The starting design is a 93-residue minibinder that rests mainly by its second helix against the immunity protein Imm1 from Streptosporangiales. All structures and binding effects described here are computed rather than measured.

Target sequence: MTADKVLGDAIRAVQRDMEATGLPGRLGFAVPDWDDLGYLRVEYQGQYSGSGLRGEEKHEPVTALVLIADLAQEVIAEQEWRTWPTCPEHSLGLHPKRVDQAALWMCEGAGGHPVAAIGELA

Starting design: GRRAAASRAVESLKEVLDLLRGYRARRDLARAFKILQYVREDPELGLSPEERESLEAAYERAGAIERSDLPISRRARRALRRFRRDLREALAA

A model of the two together, with the target as the first chain:
Amino acid sequence: MTADKVLGDAIRAVQRDMEATGLPGRLGFAVPDWDDLGYLRVEYQGQYSGSGLRGEEKHEPVTALVLIADLAQEVIAEQEWRTWPTCPEHSLGLHPKRVDQAALWMCEGAGGHPVAAIGELA
Amino acid sequence: GRRAAASRAVESLKEVLDLLRGYRARRDLARAFKILQYVREDPELGLSPEERESLEAAYERAGAIERSDLPISRRARRALRRFRRDLREALAA
Repeated sequence: MTADKVLGDAIRAVQRDMEATGLPGRLGFAVPDWDDLGYLRVEYQGQYSGSGLRGEEKHEPVTALVLIADLAQEVIAEQEWRTWPTCPEHSLGLHPKRVDQAALWMCEGAGGHPVAAIGELA
Repeated sequence: GRRAAASRAVESLKEVLDLLRGYRARRDLARAFKILQYVREDPELGLSPEERESLEAAYERAGAIERSDLPISRRARRALRRFRRDLREALAA
């Protein structure tokens, strides 16, 4: 699977979760003109994630999902002034994590529990 | 307590981020902002080694910007100093 497809699938999955939870706007990828190192970043509403994409993450779909979700959270937190997404049970911010072969939104409340696969929020 | 320290760090960092809009120097600061919001929401949440490293990187980045010759305002330099103090307190809590 090509890096472009892996990243494209990952950002579309996070975009689906934004839409399912009512968060406005669109995610994209960009390299800002001011970034001397030229790392690709997640862009949202004209701002960029603070971290860039590393090369290894582009090749593996589960790793890419976790990374892209994490980068989207960085820029969404800054632009929306809140955590997103949140656990429907505990109202705490969710954490994107790899669990075995899956990329999941994890809640840390009540000793920790999965909420949904990334891309599958209701 | 820890919630109050995280809240102060979140507020001071928001001002830093607003004043540094457009500077690549914000790199480590945006990630720290996300982490500190989580700590504010759930003060019992333990920081992973990676999260702690990210907060320490933000501390060092803020210091580097403060010491730099970047053409930032006196207000931005004050905000950076305030954030570094607040973050140190949040890490100690």

Binder R26, R31 and K34 form salt bridges with an acidic target helix carrying D70, E74 and E78. Binder F33 lies against target A77, E78 and W81, while binder Y38 and E41 reach the target loops around T83 and G93. Each round alters the best design so far, and its substitutions are carried forward only if predicted binding improves.

Round 1 tests K34R. The binder lysine forms a salt bridge with target D70 and a hydrogen bond with target Q73. The variant's predicted grip on the target is far looser than before. No reliable bound arrangement emerges, but since the charge is conserved, the size or shape of the side chain probably matters.

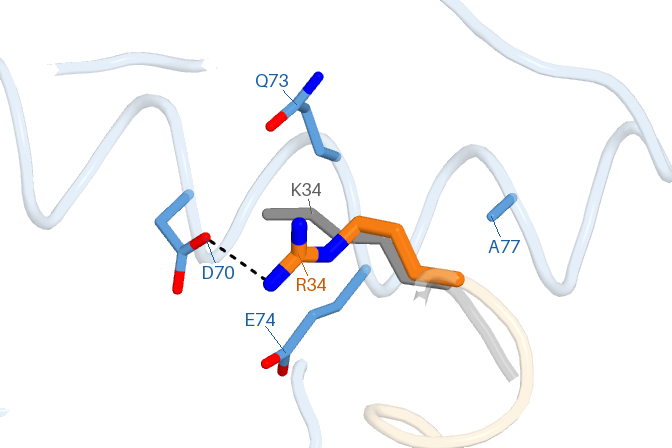
K34R beside target D70, Q73, E74 and A77, with the old side chain gray, the new one orange and target residues blue. Each close-up shows one of several predicted models, with close polar atoms joined by dashes; some don't hold up in repeat predictions, and the text doesn't count them.

Round 2 tests Q37D+E41N. Binder Q37 rests on target R82, and binder E41 hydrogen-bonds to target T83 and the G93 backbone. Against the starting design, the variant loses heavily on predicted affinity. It cannot be placed on the target with confidence, and this round cannot separate the effects of the two shortened side chains.

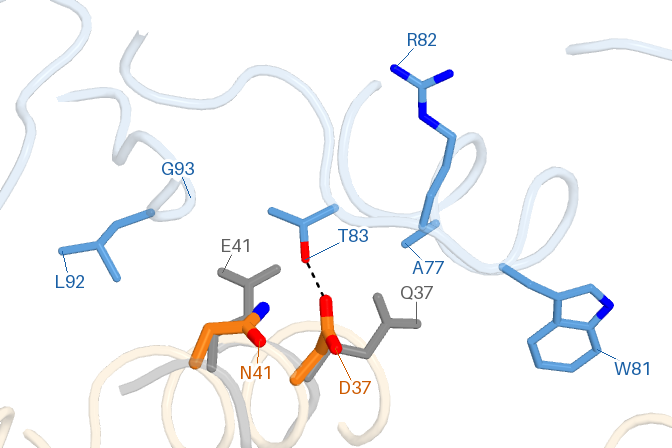
Q37D+E41N near target W81, R82, T83 and G93.

Round 3 tests Q37L, replacing only the glutamine that lies against target R82. Per the model, Q37L probably enhances recognition of the target greatly. The leucine keeps that contact and adds target A77 and W81, suggesting that this patch prefers a nonpolar side chain to an amide, which is costly to remove from water. Q37L is carried forward.

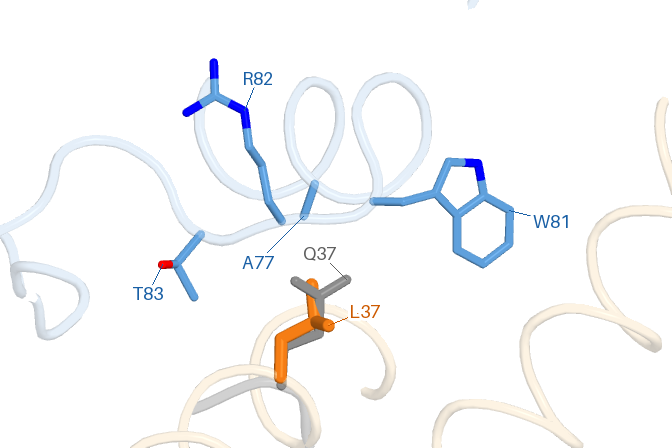
Q37L among target A77, W81, R82 and T83.

Round 4 tests R27Y, where the binder arginine lies against target G50. The modelled grip is much tighter than before. The tyrosine meets target W34 and Y48 and hydrogen-bonds to target Q47, which also gains a hydrogen bond from binder R26. A ring with a polar tip plausibly suits these aromatic and polar loop residues. R27Y is kept alongside Q37L.

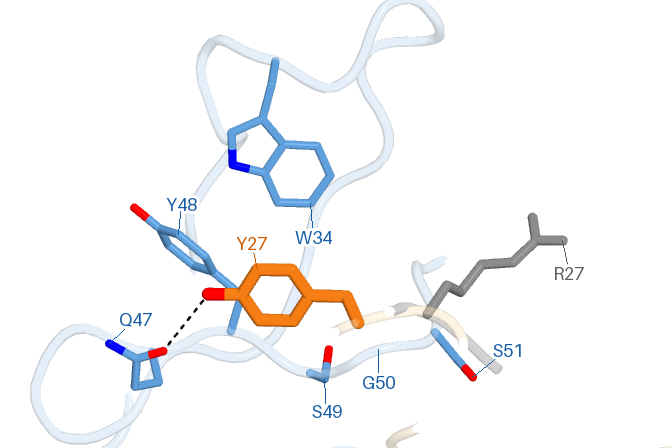
R27Y with target W34, Q47, Y48 and G50.

Round 5 tests Y27W+A30Y. Binder Y27 holds the contacts just described, while binder A30 only grazes target G50, E74 and E78. Against the best design so far, the variant roughly ties on predicted affinity. The tryptophan still meets target W34 and Y48, and the new tyrosine hydrogen-bonds to target Q47, but binder L17 leaves target E78. Gains and losses may cancel, and neither substitution is kept.

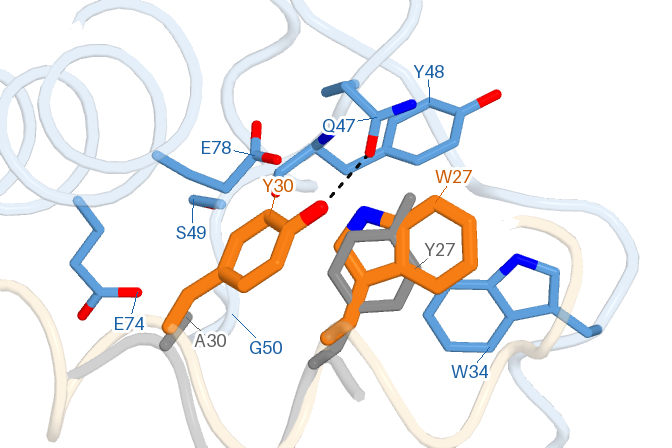
Y27W+A30Y with target W34, Q47, Y48, G50 and E78.

Round 6 tests Y27R+K34R, changing the tyrosine on target W34 and Y48 and the lysine paired with target D70. The model indicates that recognition is probably severely impaired. Binder R27 touches only target G50. Binder R34 retains the salt bridge, although binder Y38 and L45 lose packing on target L94 and H95, respectively. The missing ring is a likely cost, and round 1 suggests that K34R adds to it.

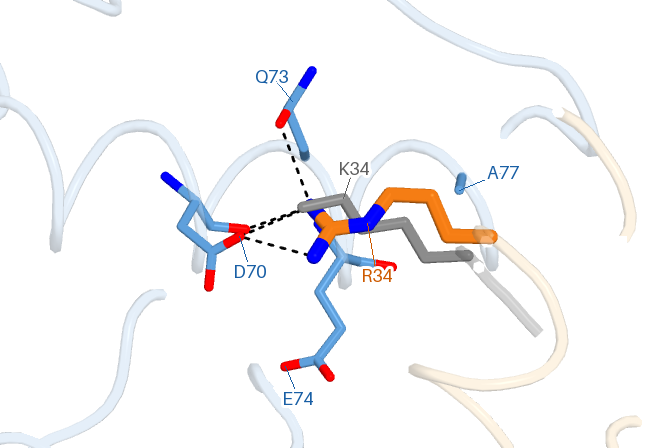
The K34R substitution with target D70, Q73, E74 and A77.

Round 7 tests R24P+R26H. Binder R24 leans on target W34, and binder R26 has a hydrogen bond to target Q47 and a salt bridge to target E78. The predicted grip is tighter than before. The proline stays on target W34, the histidine hydrogen-bonds to target E78, and binder L17 gains target W81, while binder L37 loses target A77. These contacts do not clearly explain the gain, though proline may steady the start of the helix. Both substitutions are carried forward, with their separate contributions unknown.

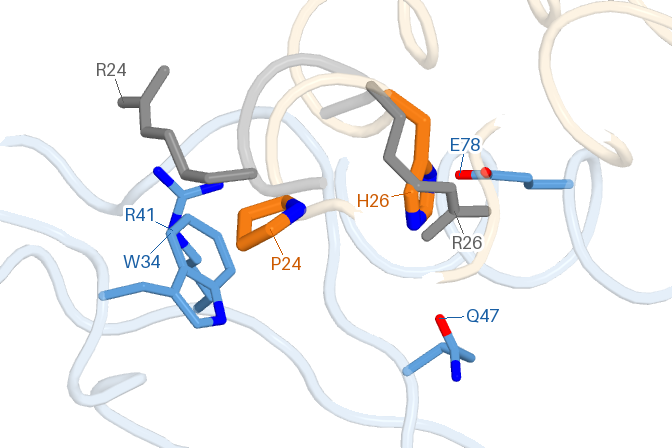
R24P+R26H near target W34, R41, Q47 and E78.

Round 8 tests R31T+E41Q. Binder R31 forms salt bridges with target D70 and E74, and binder E41 hydrogen-bonds to target T83 and G93. The variant loses to the best design so far on computed affinity. The glutamine preserves those hydrogen bonds, whereas the threonine touches only target G50. Lost charge pairing is the likelier cause, although neither substitution is tested alone.

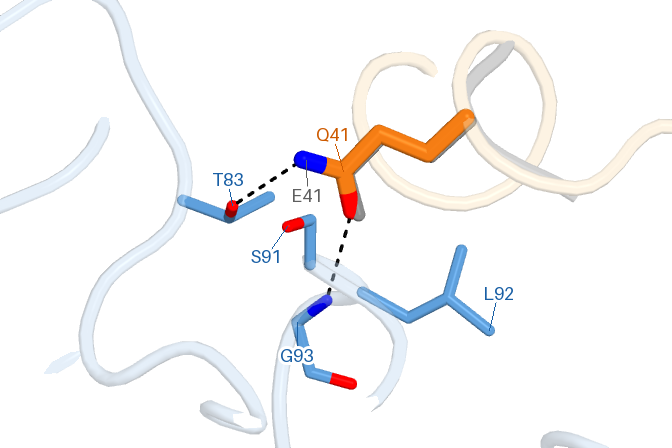
The E41Q substitution with target T83, S91, L92 and G93.

Round 9 tests L37V+E41W. Binder L37 now sits against target R82 and T83, a helical turn from binder E41 and its hydrogen bonds. Per the model, the pair probably impairs recognition severely. The valine scarcely reaches the leucine's partners, the tryptophan finds no lasting contact, and binder Y38 loses its hold on target L94. One side chain may be too short and the other too bulky.

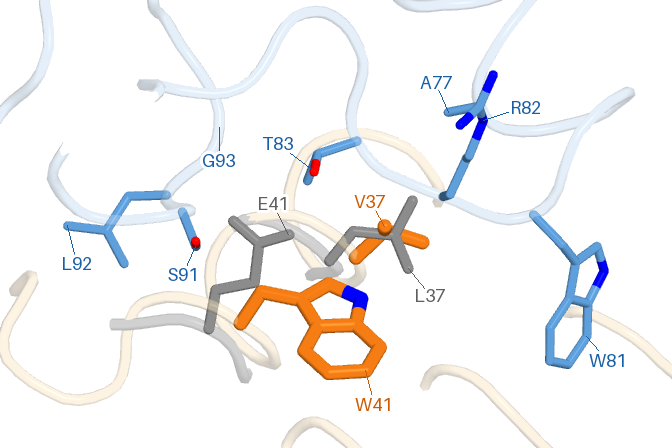
L37V+E41W with target R82, T83, L92 and G93.

Round 10 tests R21E+L37R. Binder R21, in a loop, brushes target Q47, E78, Q79 and W81, and binder L37 contacts target R82 and T83. The expected grip is far looser than before. There is no dependable bound structure to inspect, but both changes could bring like charges together: glutamate near target E78, and arginine near target R82.

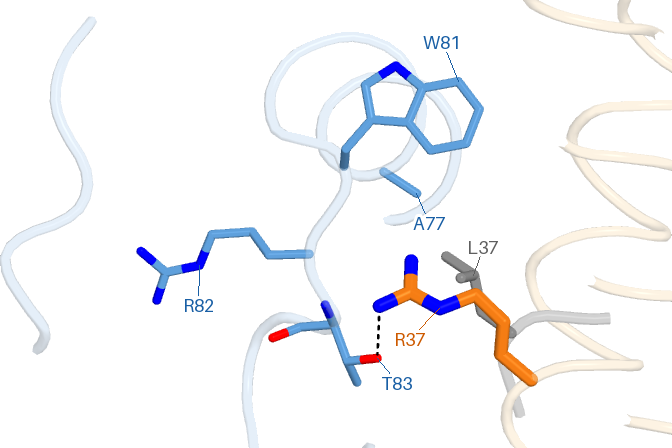
The L37R substitution among target A77, W81, R82 and T83.

Round 11 tests Y38W+D42I. Binder Y38 lies against target T83 and G93 through H95, hydrogen-bonding to target Q73 and the L94 backbone. Binder D42 hardly reaches target L92 and E108. Predicted affinity is about level with the best design so far. The tryptophan fills much the same site and bonds to the target backbone, and the isoleucine meets target L92, while binder L45 loses target H95. Another large ring with a hydrogen-bond donor seems acceptable, but the pair is not kept.

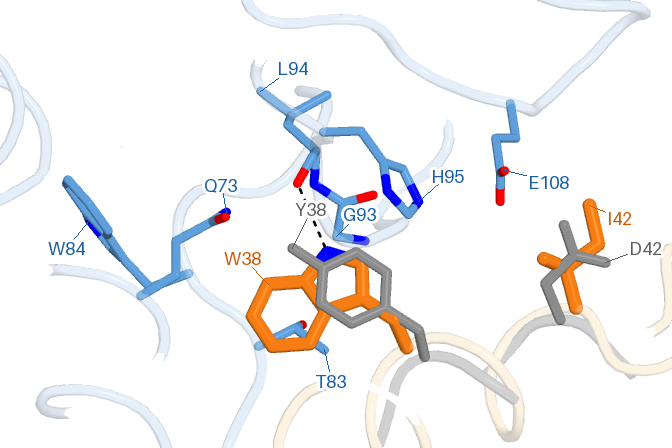
Y38W+D42I with target Q73, T83, W84, L94, H95 and E108.

Round 12 tests K14I, on the binder's first helix, where the lysine touches target W81. Per the model, recognition is probably left intact. The isoleucine touches the same ring, so the contact seems to need no positive charge.

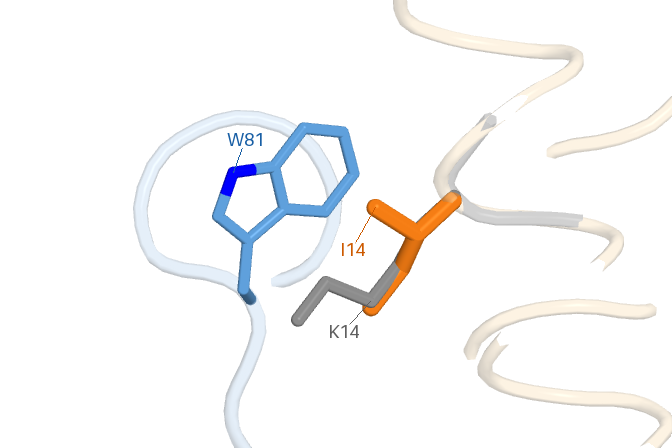
K14I beside target W81.

Round 13 tests R21H, at the loop arginine that skims target Q47, E78, Q79 and W81. The predicted grip is essentially no tighter or looser than before. The histidine only grazes target Q47, as might be expected of a peripheral position.

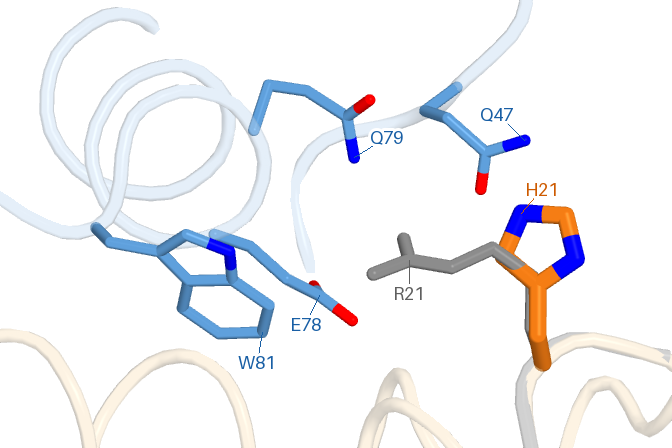
R21H near target Q47, E78, Q79 and W81.

Round 14 tests E41N alone, replacing the glutamate bonded to target T83 and G93. The variant roughly ties the best design so far on modelled affinity. The asparagine bonds to the backbone of target S91 and G93. Binder L37 gains target A77 and W81, while binder Y38 loses target L94 and H95, perhaps an even trade. This tolerance points to Q37D as the main liability in round 2, although the surrounding design has since changed.

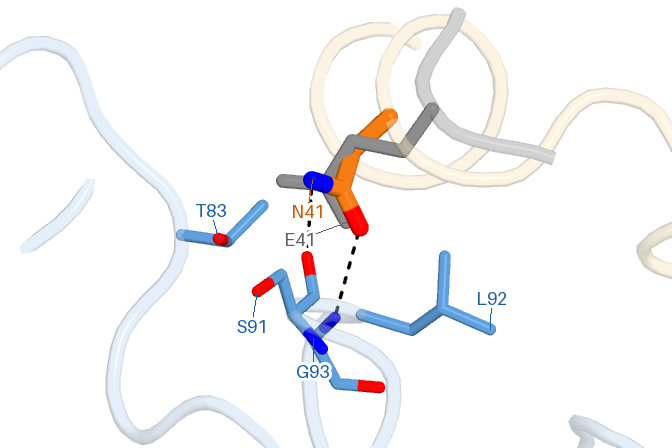
E41N with target T83, S91, L92 and G93.

Round 15 tests L37K+Y38I, changing the leucine on target R82 and T83 and the tyrosine that spans target Q73 and L94. The model suggests a severe loss of recognition. The lysine keeps the leucine's partners but brings positive charge near target R82, and the isoleucine retains only target H95, without hydrogen bonds. Both changes could contribute.

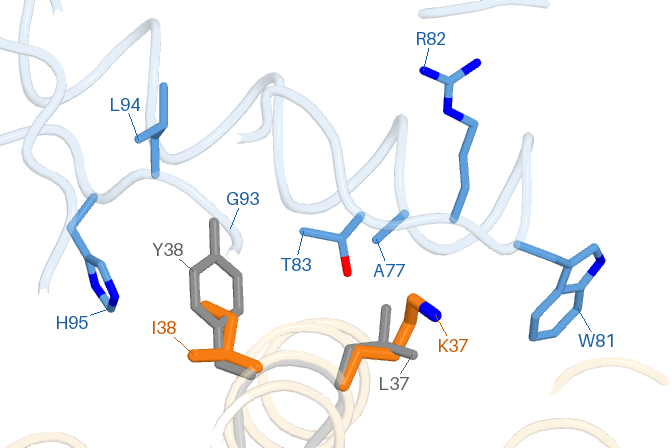
L37K+Y38I with target R82, T83, G93, L94 and H95.

Round 16 tests R21K, again at the arginine with only glancing contacts around target E78 and W81. The computed grip is about the same as before. The lysine makes no persistent target contact, supporting the inference that this position contributes little.

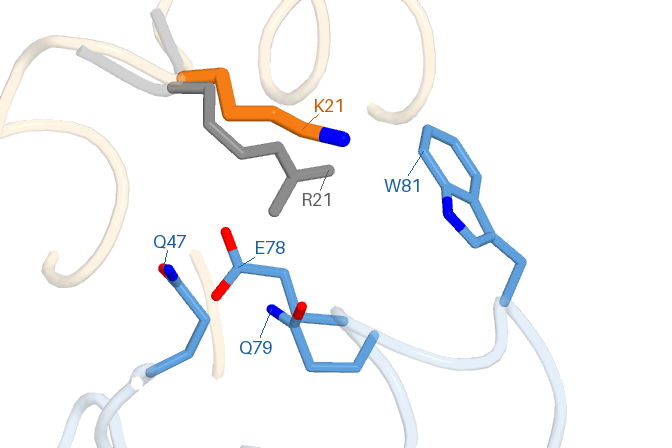
R21K near target Q47, E78, Q79 and W81.

Round 17 tests Y27S. The binder tyrosine rests on target W34, Q47 and Y48, with hydrogen bonds to target Q47 and the Y48 backbone. Against the best design so far, the variant loses on predicted affinity. The serine merely brushes target R41 and G50. A hydroxyl apparently does little without a ring to supply reach and packing surface.

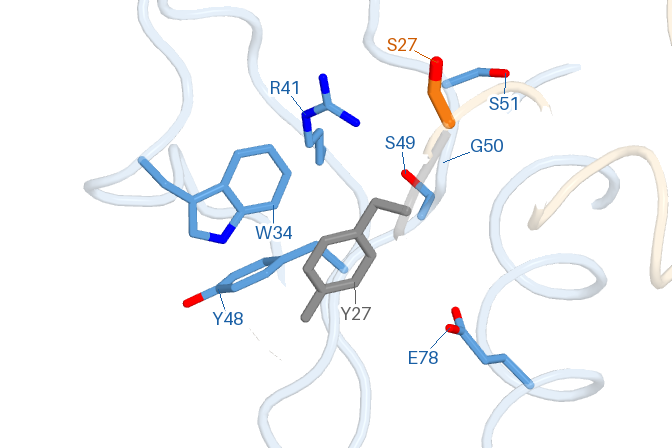
Y27S with target W34, R41, Y48 and G50.

Round 18 tests Y27R alone, replacing the same tyrosine on target W34, Q47 and Y48. Per the model, it probably impairs recognition. The arginine reaches target W34 but makes none of the tyrosine's hydrogen bonds, so length seems no substitute for an aromatic ring.

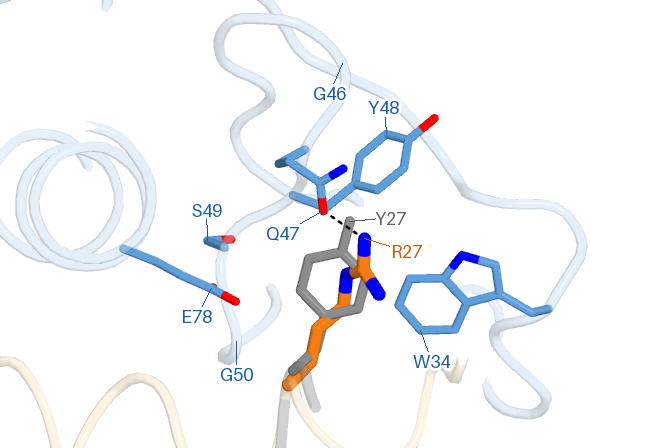
Y27R with target W34, Q47, Y48 and G50.

Round 19 tests L37G, at the leucine lying against target R82 and T83. The predicted grip is far looser than before. The glycine makes only marginal contact with target T83. It probably leaves a gap in the interface, and its flexibility may also destabilize the helix.

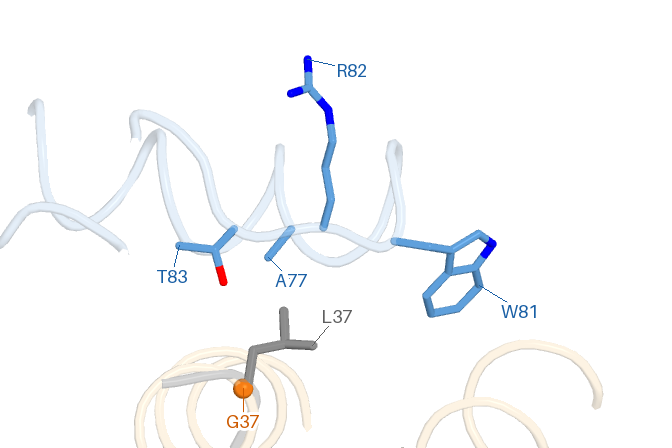
L37G among target A77, W81, R82 and T83.

The best design overall is that of round 7, carrying R24P+R26H+R27Y+Q37L. It is predicted to bind far better than the start, and its interface is modelled with confidence.

Final design: GRRAAASRAVESLKEVLDLLRGYPAHYDLARAFKILLYVREDPELGLSPEERESLEAAYERAGAIERSDLPISRRARRALRRFRRDLREALAA

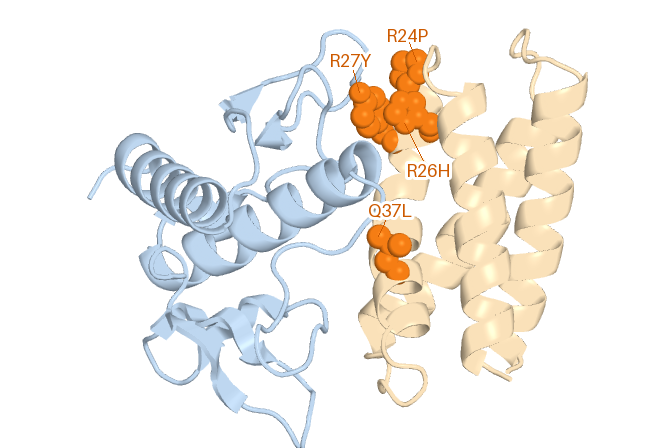
The final complex, with the target pale blue, the binder pale orange and side chains that differ from the start as orange spheres.

The predictions favor a binder helix that combines nonpolar packing with charge pairing. The clearest preferences are for leucine at binder position 37, against target R82 and T83, and an aromatic ring at binder position 27, where tyrosine engages target W34, Q47 and Y48. They also favor binder K34 and, on evidence from a paired substitution, binder R31, both facing target D70 and E74. Binder position 38 appears to need a large ring that can hydrogen-bond to the target backbone at L94. Binder P24 and H26 are favored as a pair, while binder F33 sits in the interface but is never varied.

Binder positions 14 and 21 tolerate the single substitutions tried, and binder position 41 accepts glutamate or asparagine. The predictions disfavor arginine at binder position 34, serine or arginine at 27, and glycine or glutamine at 37. Less certainly, because these changes come only in pairs, they also argue against valine or a charged residue at binder position 37, threonine at 31, isoleucine at 38 and tryptophan at 41.